The starting design is a nanobody, a single antibody domain, directed at an immunity protein 35 domain-containing protein from Kitasatospora. Every effect on binding described here is a prediction, and the structures too are computed rather than measured.

The target, possibly one domain of the full protein: MLSRSEAHDRAKEFLDQHYVNDPMTIVLQPELTAEHDWAWAVRFDSQEHLDTGDIFKAPFNRLLIVPKDGSPVHLAPTGFTMDQTAHYLGTGEHPGQQTEG

The starting nanobody, numbered sequentially rather than by an antibody scheme: QVQLVESGGGSVQAGGSLRLSCAASGNTFSKLSMGWFRQGPGKEREGVASINVPKGTTYYTDSVKGRFTISQDNAKNTIYLQMNSLKPEDTAMYFCAGIFDLPDYPDLSDSIIYWGRGTQVTVSS

Here is the predicted structure of the unmutated complex.
């Protein structure tokens, strides 16, 4: 099971590769990391957005999912409603697996 | 629970003007950075103009500086994009977008960009 510190190491490794060709300076926001039963939710941003407030300098998705079992790090799915995102973070289930509907 | 509703798109001749509006629902407007992105046919989406609502600070992509003006009306929870001296290359679907300016987490909703459905702007020669 990955610790918070190990999750941040995995997140940095993923982001360094994912944004390798991007001019943005990606930084973790470790104080915003949230623990879920199955994963760490690791928040990040660009230093340029943090310094200026310019939305055009921010990553569109500022949340990484780091599974505690060592499964691959991935960006949080986009296109979800707030409720769908909360369900995914709580259970690891994509919204198409909802019990209602 | 941020919903963004655009209006004001349409067709206009080159040199004309249009004004886009984007209203944010709920009690979140004062915490957002908001703006417009656009996507022309066969092109990638690009930023156009944005405003940090709490601070009033504005940003523009170079191709629209001096022609487009973004503004806010806090009483109506709305931002506006005044588009003057329109050119055919401004033809695109324009999407209102918003993110929370500062993280204020009880949950993860503050990490997600919110999009409107888009409004078409067509500039003919």
């Amino acid at each position: 099971m990955l610790s918070r510190s190990e999750a941040h190491d995995r997140a940095k490794e993923f982001l360094d590769q994912h944004y390798v060709n991007d001019p943005m300076t990606i930084v973790l926001q470790p104080e915003l990391t949230a623990e879920h039963d199955w994963a760490w939710a690791v928040r990040f941003d660009s230093q340029e957005h943090l310094d200026t407030g310019d939305i055009f300098k921010a990553p569109f998705n500022r949340l990484l999912i780091v599974p505690k079992d060592g499964s691959p790090v991935h960006l949080a799915p986009t296109g979800f409603t707030m409720d769908q995102t909360a369900h995914y973070l709580g259970t690891g289930e994509h919204p198409g697996q909802q019990t209602e509907g | 629970q941020v919903q963004l509703v655009e209006s004001g798109g349409g067709s206009v001749q080159a040199g004309g003007s249009l004004r886009l509006s984007c209203a944010a629902s709920g009690n979140t407007f004062s915490k957002l950075s908001m703006g417009w992105f656009r996507q022309g046919p066969g092109k990638e989406r690009e930023g156009v103009a944005s405003i940090n609502v709490p601070k009033g600070t504005t940003y523009y992509t170079d191709s629209v500086k001096g022609r487009f003006t973004i503004s806010q009306d806090n009483a109506k929870n709305t931002i506006y994009l005044q588009m003057n001296s329109l050119k055919p290359e401004d033809t695109a679907m324009y999407f209102c977008a918003g993110i929370f300016d500062l993280p204020d987490y009880p949950d993860l909703s503050d990490s997600i960009i919110y999009w409107g459905r888009g409004t078409q702007v067509t500039v003919s020669s």

The binder's framework residue Phe37 lies against the target's Phe56 and Phe60, and its Trp115 also meets Phe60. From the CDR2 loop, Ser50 touches target Ile55 and Phe56, while Tyr59 hydrogen-bonds to the backbone of target Thr52. The long CDR3 loop does the rest, reaching the target's Leu32, Arg43, His49, Arg62, Leu63 and Leu89, among others. This is the initial working design, and each variant is built from the working design and compared with it.

The first variant has glycine in place of Leu102, a CDR3 residue with no lasting hold on the target. Predicted binding is reduced, and the variant has no reliable placement on the target. No lost contact explains this, though glycine may make the loop too flexible.

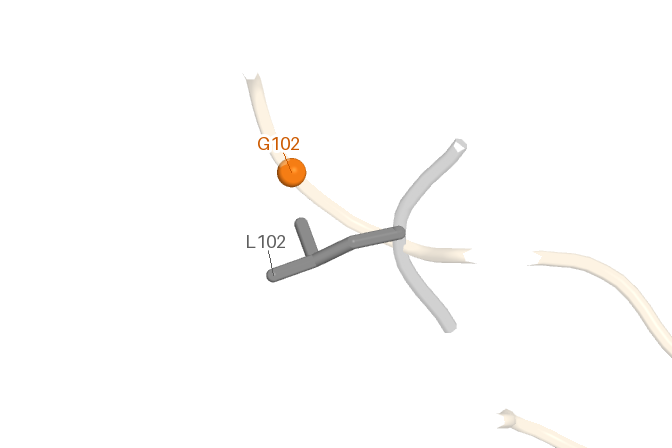
Glycine in place of Leu102, with no target residue near enough to draw; close-ups show the old side chain in gray, the new one in orange and target residues in blue. Throughout, dashed lines are the polar contacts of just the one model drawn; a bond that most other predictions lack is treated as absent in the text.

Next come leucine in place of Tyr59, valine in place of Ile99, valine in place of Tyr105 and phenylalanine in place of Leu108. On the target, Tyr59 meets Thr52, Gly53 and Asp54; Ile99 meets His49, Ile55 and Arg62; Tyr105 touches Leu32; and Leu108 rests on Leu63 and Leu89. The result is a predicted loss, with no dependable model of the complex. Leucine cannot make Tyr59's hydrogen bond, but any of these changes could be responsible.

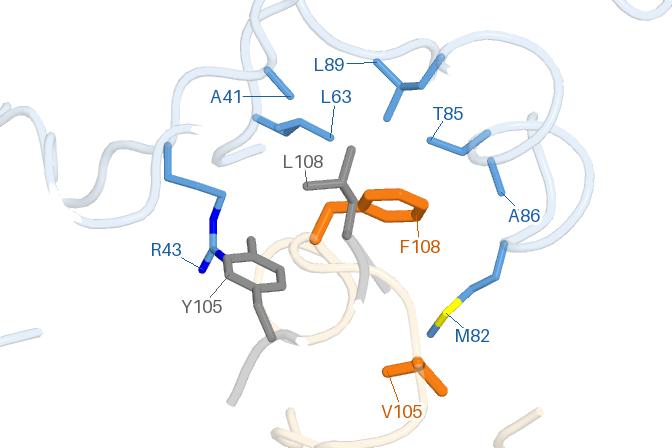
Phenylalanine in place of Leu108 and valine in place of Tyr105, with target residues including Arg43, Leu63 and Leu89.

Glycine in place of Asp107 removes a CDR3 side chain that only grazes the target's Met82. Predicted binding is essentially unchanged, and the working design stays. The glycine makes no consistent contact, which suggests that the aspartate contributes little in this arrangement.

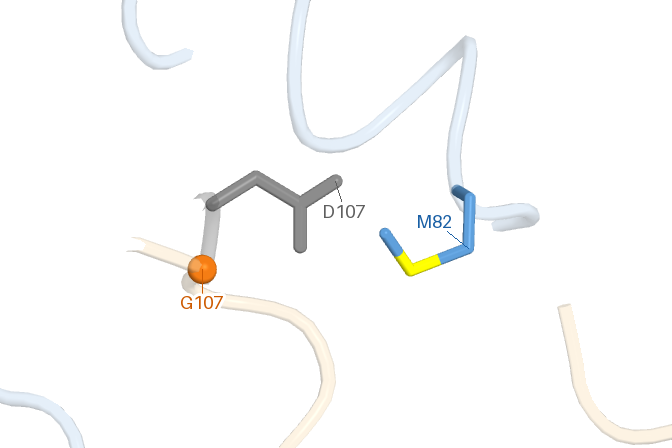
Glycine in place of Asp107, near target Met82.

In CDR2, lysine goes in place of Ser50, which sits against the target's Ile55 and Phe56. This reduces predicted binding and leaves the binder's position uncertain. A long, charged side chain is probably hard to fit where a small one meets hydrophobic residues.

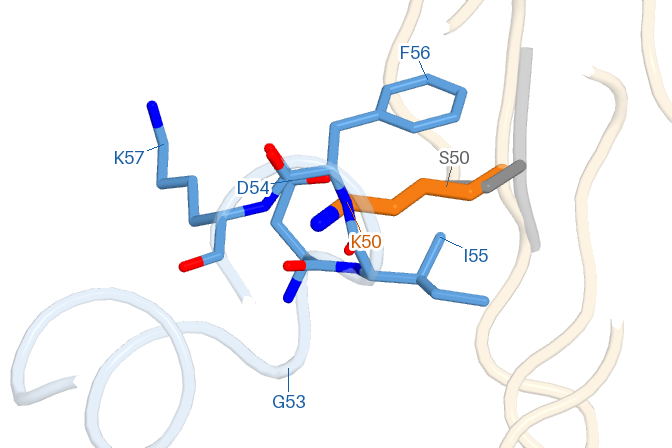
Lysine in place of Ser50, laid onto the earlier pose, with target residues Gly53 to Lys57.

Another variant reworks CDR3 with proline in place of Gly98, isoleucine in place of both Tyr105 and Leu108, and tryptophan in place of Tyr114. Gly98 brushes target Ile55, Tyr105 touches target Leu32, Leu108 lies on target Leu63 and Leu89, and Tyr114 has no regular partner. Together they bring a predicted loss and no trustworthy complex. Proline and the branched isoleucines could restrict the loop's shape, but their effects cannot be separated.

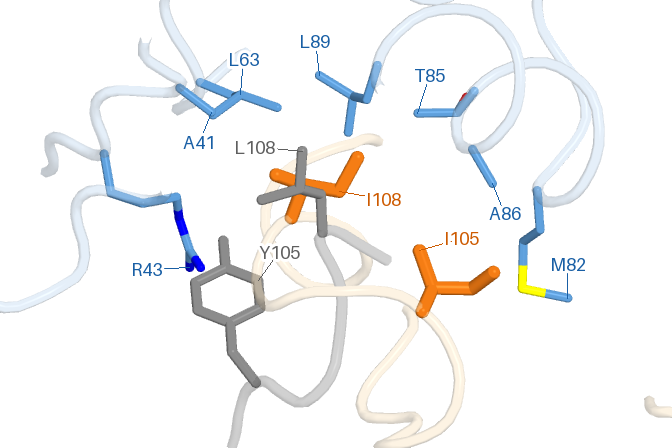
Isoleucine in place of Leu108 and Tyr105, with target residues including Arg43, Leu63 and Leu89.

Glutamine in place of Ser111 lengthens a CDR3 side chain that nestles against the target's Arg43 and Arg62. Predicted binding is reduced, and the binder finds no clear seat. Both residues are polar and uncharged, so size is the likelier difficulty.

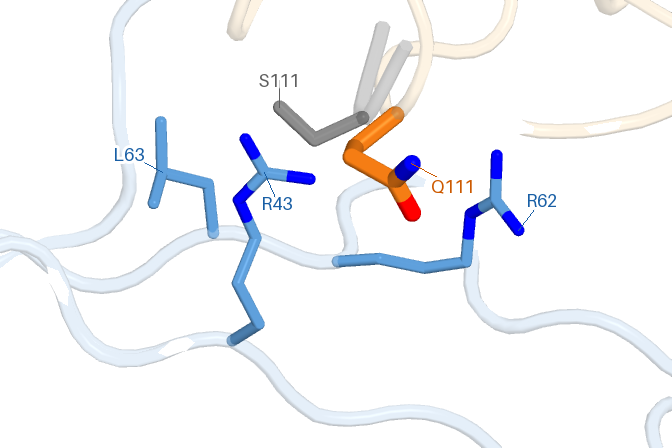
Glutamine in place of Ser111, with target Arg43, Arg62 and Leu63.

The following variant combines serine in place of Thr28, isoleucine in place of Pro103, leucine in place of Asp110 and aspartate in place of Ser111. Thr28, in CDR1, makes no lasting contact. Pro103 touches target Leu32, Asp110 forms a backbone hydrogen bond with target Arg62, and Ser111 adjoins target Arg43 and Arg62. The combination gives a predicted loss. With no reliable structure to inspect, the cause cannot be assigned from this variant alone.

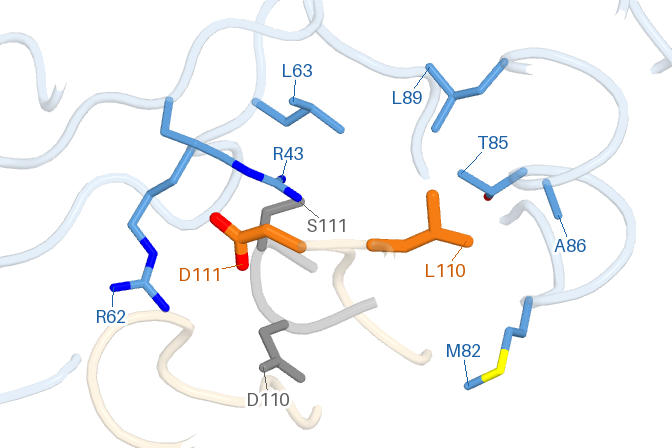
Aspartate in place of Ser111 and leucine in place of Asp110, with target residues including Arg43, Arg62 and Leu63.

Aspartate in place of Ser111 is then tried by itself, beside the same target arginines. Predicted binding is again reduced, and no convincing complex forms. This change is therefore enough to cause a loss unaided. Opposite charges attract, but a salt bridge also needs room and suitable geometry, which this position may lack.

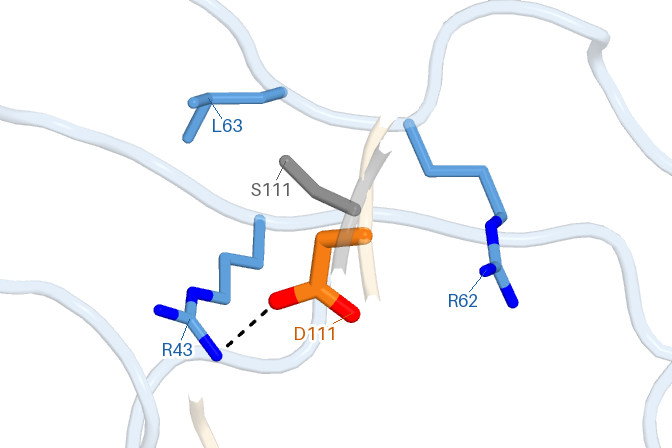
Aspartate in place of Ser111, with target Arg43, Arg62 and Leu63.

Glutamate in place of Ser111 offers the target's Arg43 and Arg62 the same charge on a longer arm. It too yields a predicted loss and an uncertain placement. Since neutral and acidic replacements fare alike, the simplest inference is that all are too large.

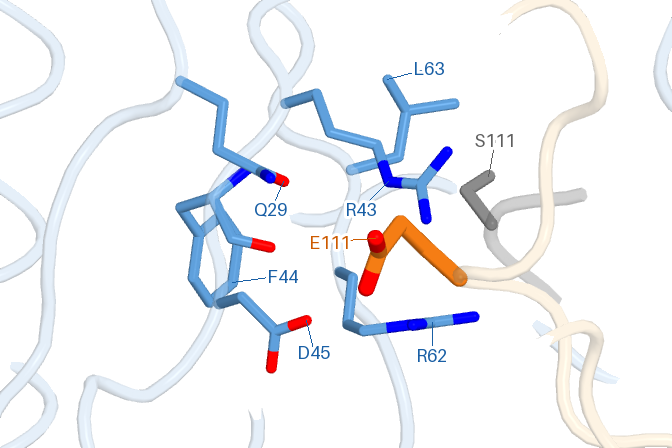
Glutamate in place of Ser111, laid onto the earlier pose, with target residues including Arg43, Asp45 and Arg62.

Nearby in CDR3, arginine goes in place of Ser109, which just reaches the target's Met82. Predicted binding stays about level, so the change is not kept. The arginine lies more fully against Met82, but Leu108 loses target Leu63 and Ser111 loses target Arg62. The added and lost contacts may roughly cancel.

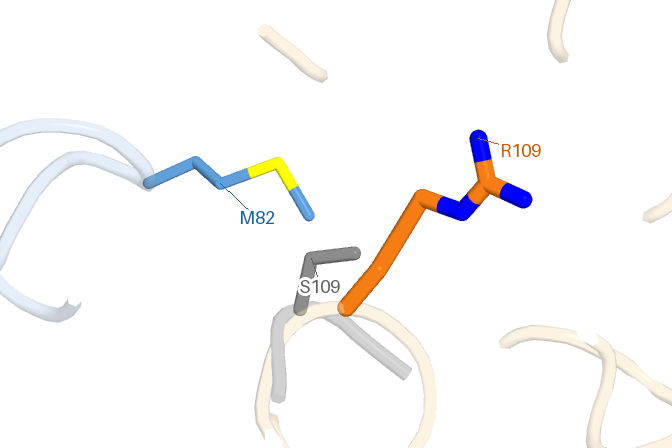
Arginine in place of Ser109, beside target Met82.

The next variant has tyrosine in place of Asn52 and asparagine in place of Gly56 in CDR2, with glycine in place of Leu102 and phenylalanine in place of Asp110 in CDR3. Asn52 skims target Gly53, Gly56 and Leu102 have no stable partners, and Asp110 has its backbone hydrogen bond with target Arg62. Predicted binding is greatly improved, and this becomes the working design, with all four changes carried forward.

The binder settles into a different position. Tyr52 rests on target Gly53, whose lack of a side chain can let a ring approach closely. Phe110 keeps the bond to Arg62, while Asn56 and Gly102 remain without steady contacts. Elsewhere, Ser33 gains a hydrogen bond to target His49, and both Ser33 and Phe37 meet target Ile55. In exchange, Ile99, Pro103 and Leu108 let go of the target's His49, Leu32 and Leu63, respectively. No single change can take the credit. Gly102 gave a predicted loss alone, so either its effect depends on its companions or they outweigh it.

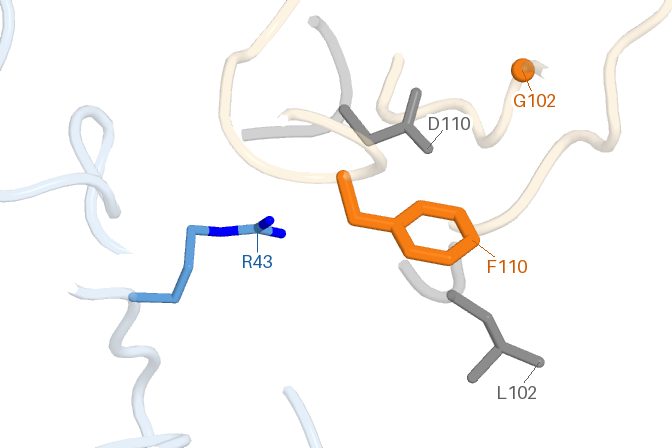
Phenylalanine in place of Asp110 and glycine in place of Leu102, with target Arg43.

In the new working design, Ser111 lies against the target's Arg43, and isoleucine is tried in its place. The predicted loss is large, and the binder has no well-defined position. A hydrophobic replacement thus joins the polar ones, consistent with a shortage of space.

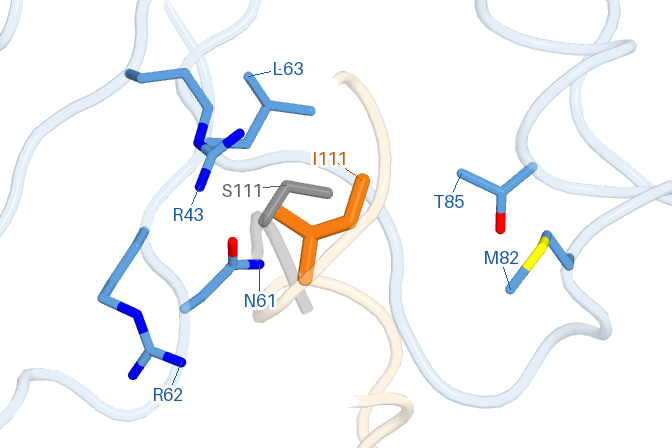
Isoleucine in place of Ser111, with target residues including Arg43, Asn61 and Arg62.

Aspartate in place of Ser111 returns in this setting, still next to target Arg43. Predicted binding is sharply reduced, again without a credible complex. Repositioning the binder does not appear to have made room for a carboxylate here.

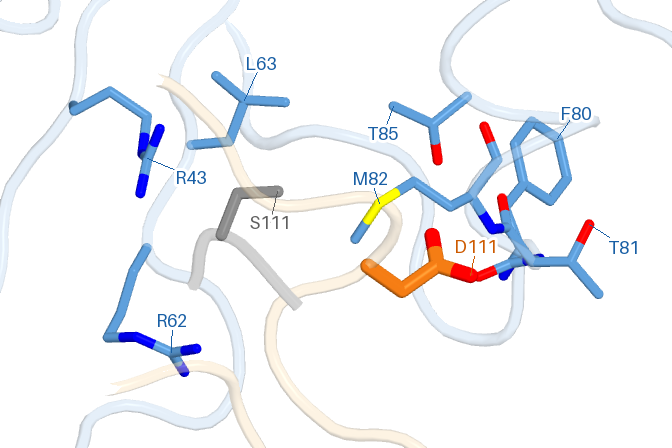
Aspartate in place of Ser111, laid onto the earlier pose, with target residues including Arg43, Arg62 and Leu63.

Arginine in place of Ser109 is also revisited, now that the serine makes a backbone hydrogen bond with the target's Arg43. This time predicted binding is reduced. The arginine keeps that bond, so the contacts do not explain the loss. Its positive charge may be less welcome near Arg43 than it was in the earlier arrangement.

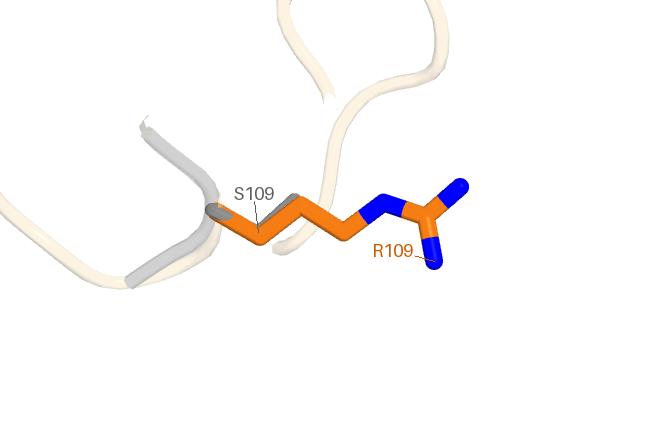
Arginine in place of Ser109, with no target residue near enough to draw.

One variant spans CDR1 and CDR3, with leucine in place of both Ser33 and Met34, tryptophan in place of Asp107 and valine in place of Ser109. Ser33 hydrogen-bonds to target His49 and the backbone of target Gly53, and touches target Ile55, which Met34 only brushes. Asp107 lies on target Ala34 and, like Ser109, has a backbone hydrogen bond with target Arg43. A large predicted loss follows, with no secure placement. Removing the hydroxyl at position 33 or adding bulk near Arg43 could each contribute.

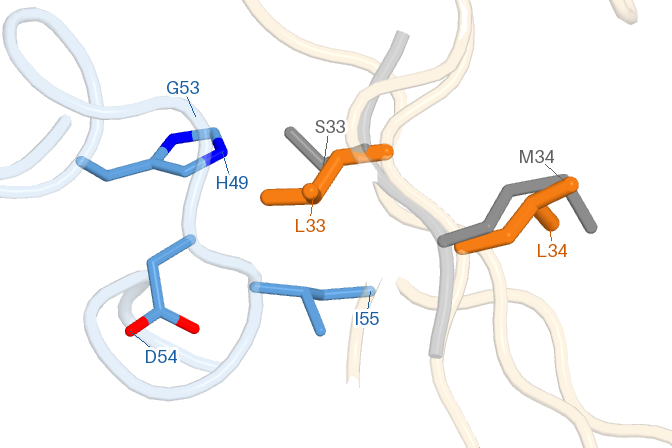
Leucine in place of Ser33 and Met34, laid onto the earlier pose, with target His49, Gly53, Asp54 and Ile55.

Phenylalanine in place of Tyr105 removes just a hydroxyl group. The tyrosine now lies along a target helix at Met82, Asp83 and Ala86, and hydrogen-bonds to Asp83. Predicted binding is greatly reduced. The phenylalanine leaves those contacts and merely grazes target Arg43. Asp107 loses its hold on target Ala34 and Arg43, and Leu108 loses target Met82, which Ser109 now touches. The hydroxyl probably anchors the ring and, through it, this whole stretch of CDR3.

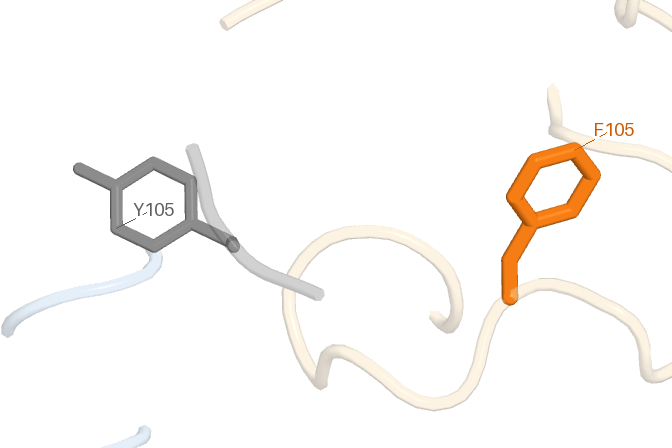
Phenylalanine in place of Tyr105, with the earlier binder laid onto the variant's pose and no target residue near enough to draw.

Phenylalanine in place of Tyr105 is next joined by asparagine in place of Ser33, glycine in place of Ser50 and lysine in place of Tyr52. Tyr105 holds the target helix at Asp83, and Ser33 meets target His49, Gly53 and Ile55. Ser50 hydrogen-bonds to target Asp54 and touches target Phe56, while Tyr52 covers target Gly53. The predicted loss is large, and the complex cannot be modelled reliably. The change at position 105 is already costly alone, so little can be inferred about the others.

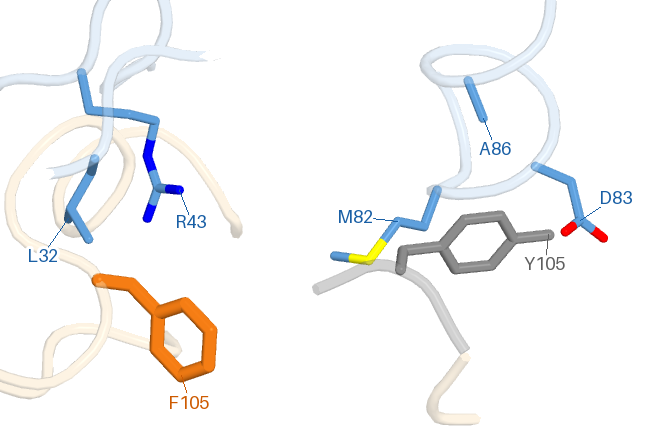
Phenylalanine in place of Tyr105, laid onto the earlier pose, with target residues including Met82, Asp83 and Ala86.

Near the start of CDR3, aspartate goes in place of Ile99, which lies against the target's Ile55 and Arg62. It brings a large predicted gain, and the variant becomes the working design. Asp99 forms a salt bridge with Arg62, and more of the loop engages the target: Phe110 adds a backbone hydrogen bond with Arg43, while Ser111 and Ile113 pair backbone to backbone with Arg62 and Phe60, respectively. Ser33 gives up its hydrogen bonds to target His49 and Gly53, and Phe37 leaves target Ile55. The salt bridge likely helps seat CDR3 for this backbone pairing. Unlike position 111, position 99 seems to give a carboxylate a workable approach to the arginine.

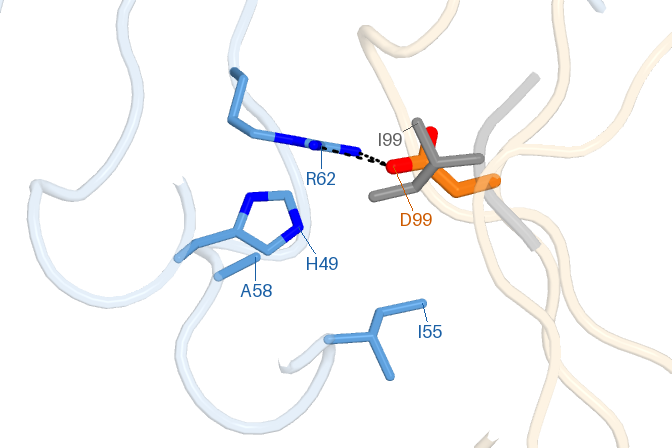
Aspartate in place of Ile99, with target His49, Ile55, Ala58 and Arg62.

Isoleucine then goes in place of Ser33, whose remaining contact is with the target's Ile55. Predicted binding is much reduced. The isoleucine still touches Ile55, but Tyr52 comes away from target Gly53. Although a hydrophobic pairing looks attractive, the extra bulk may displace the neighbouring tyrosine. That would also fit the losses of the variants carrying leucine or asparagine here.

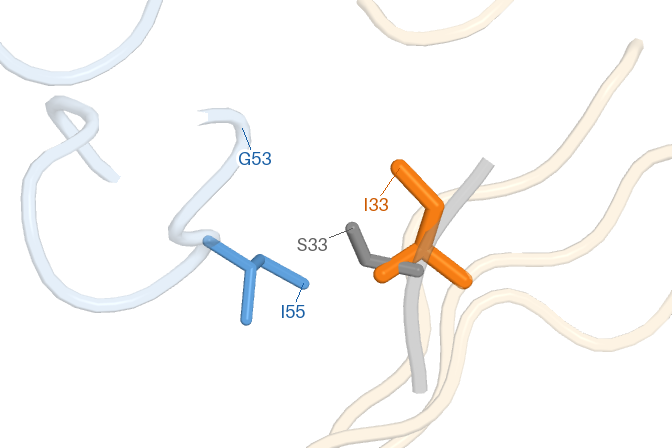
Isoleucine in place of Ser33, with target Gly53 and Ile55.

The best design overall therefore carries tyrosine in place of Asn52, asparagine in place of Gly56, aspartate in place of Ile99, glycine in place of Leu102 and phenylalanine in place of Asp110. Its predicted binding is greatly improved over the start, and its interface is modelled with confidence.

Its sequence: QVQLVESGGGSVQAGGSLRLSCAASGNTFSKLSMGWFRQGPGKEREGVASIYVPKNTTYYTDSVKGRFTISQDNAKNTIYLQMNSLKPEDTAMYFCAGDFDGPDYPDLSFSIIYWGRGTQVTVSS

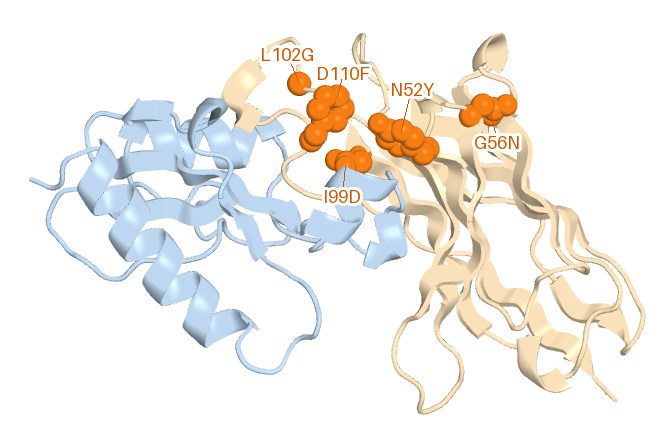
The whole final complex, with the target in pale blue, the binder in pale orange and the side chains that differ from the start as orange spheres.

Against this target, the predictions favor a CDR3 secured by well-placed polar contacts. The clearest are an aspartate at binder position 99, paired with target Arg62, and a tyrosine at 105, whose hydroxyl reaches target Asp83. Binder Leu108 rests on the same target helix, and residues 107 and 109 to 111, together with 113, make backbone hydrogen bonds with the target's Arg43, Phe60 and Arg62. On the other side, the binder's Phe37, Ile113 and Trp115 cover the target's hydrophobic Ile55, Phe56 and Phe60, while Tyr52 and Tyr59 lie over target Gly53, although their individual contributions are not isolated.

The predictions also favor small serines at binder positions 33, 50 and 111. They argue against added bulk at these sites, arginine at 109 in the final arrangement, and removal of the hydroxyl at 105. An acidic residue is not favored merely because a target arginine is close: aspartate gives a large predicted gain at position 99 and a predicted loss every time it is tried at 111.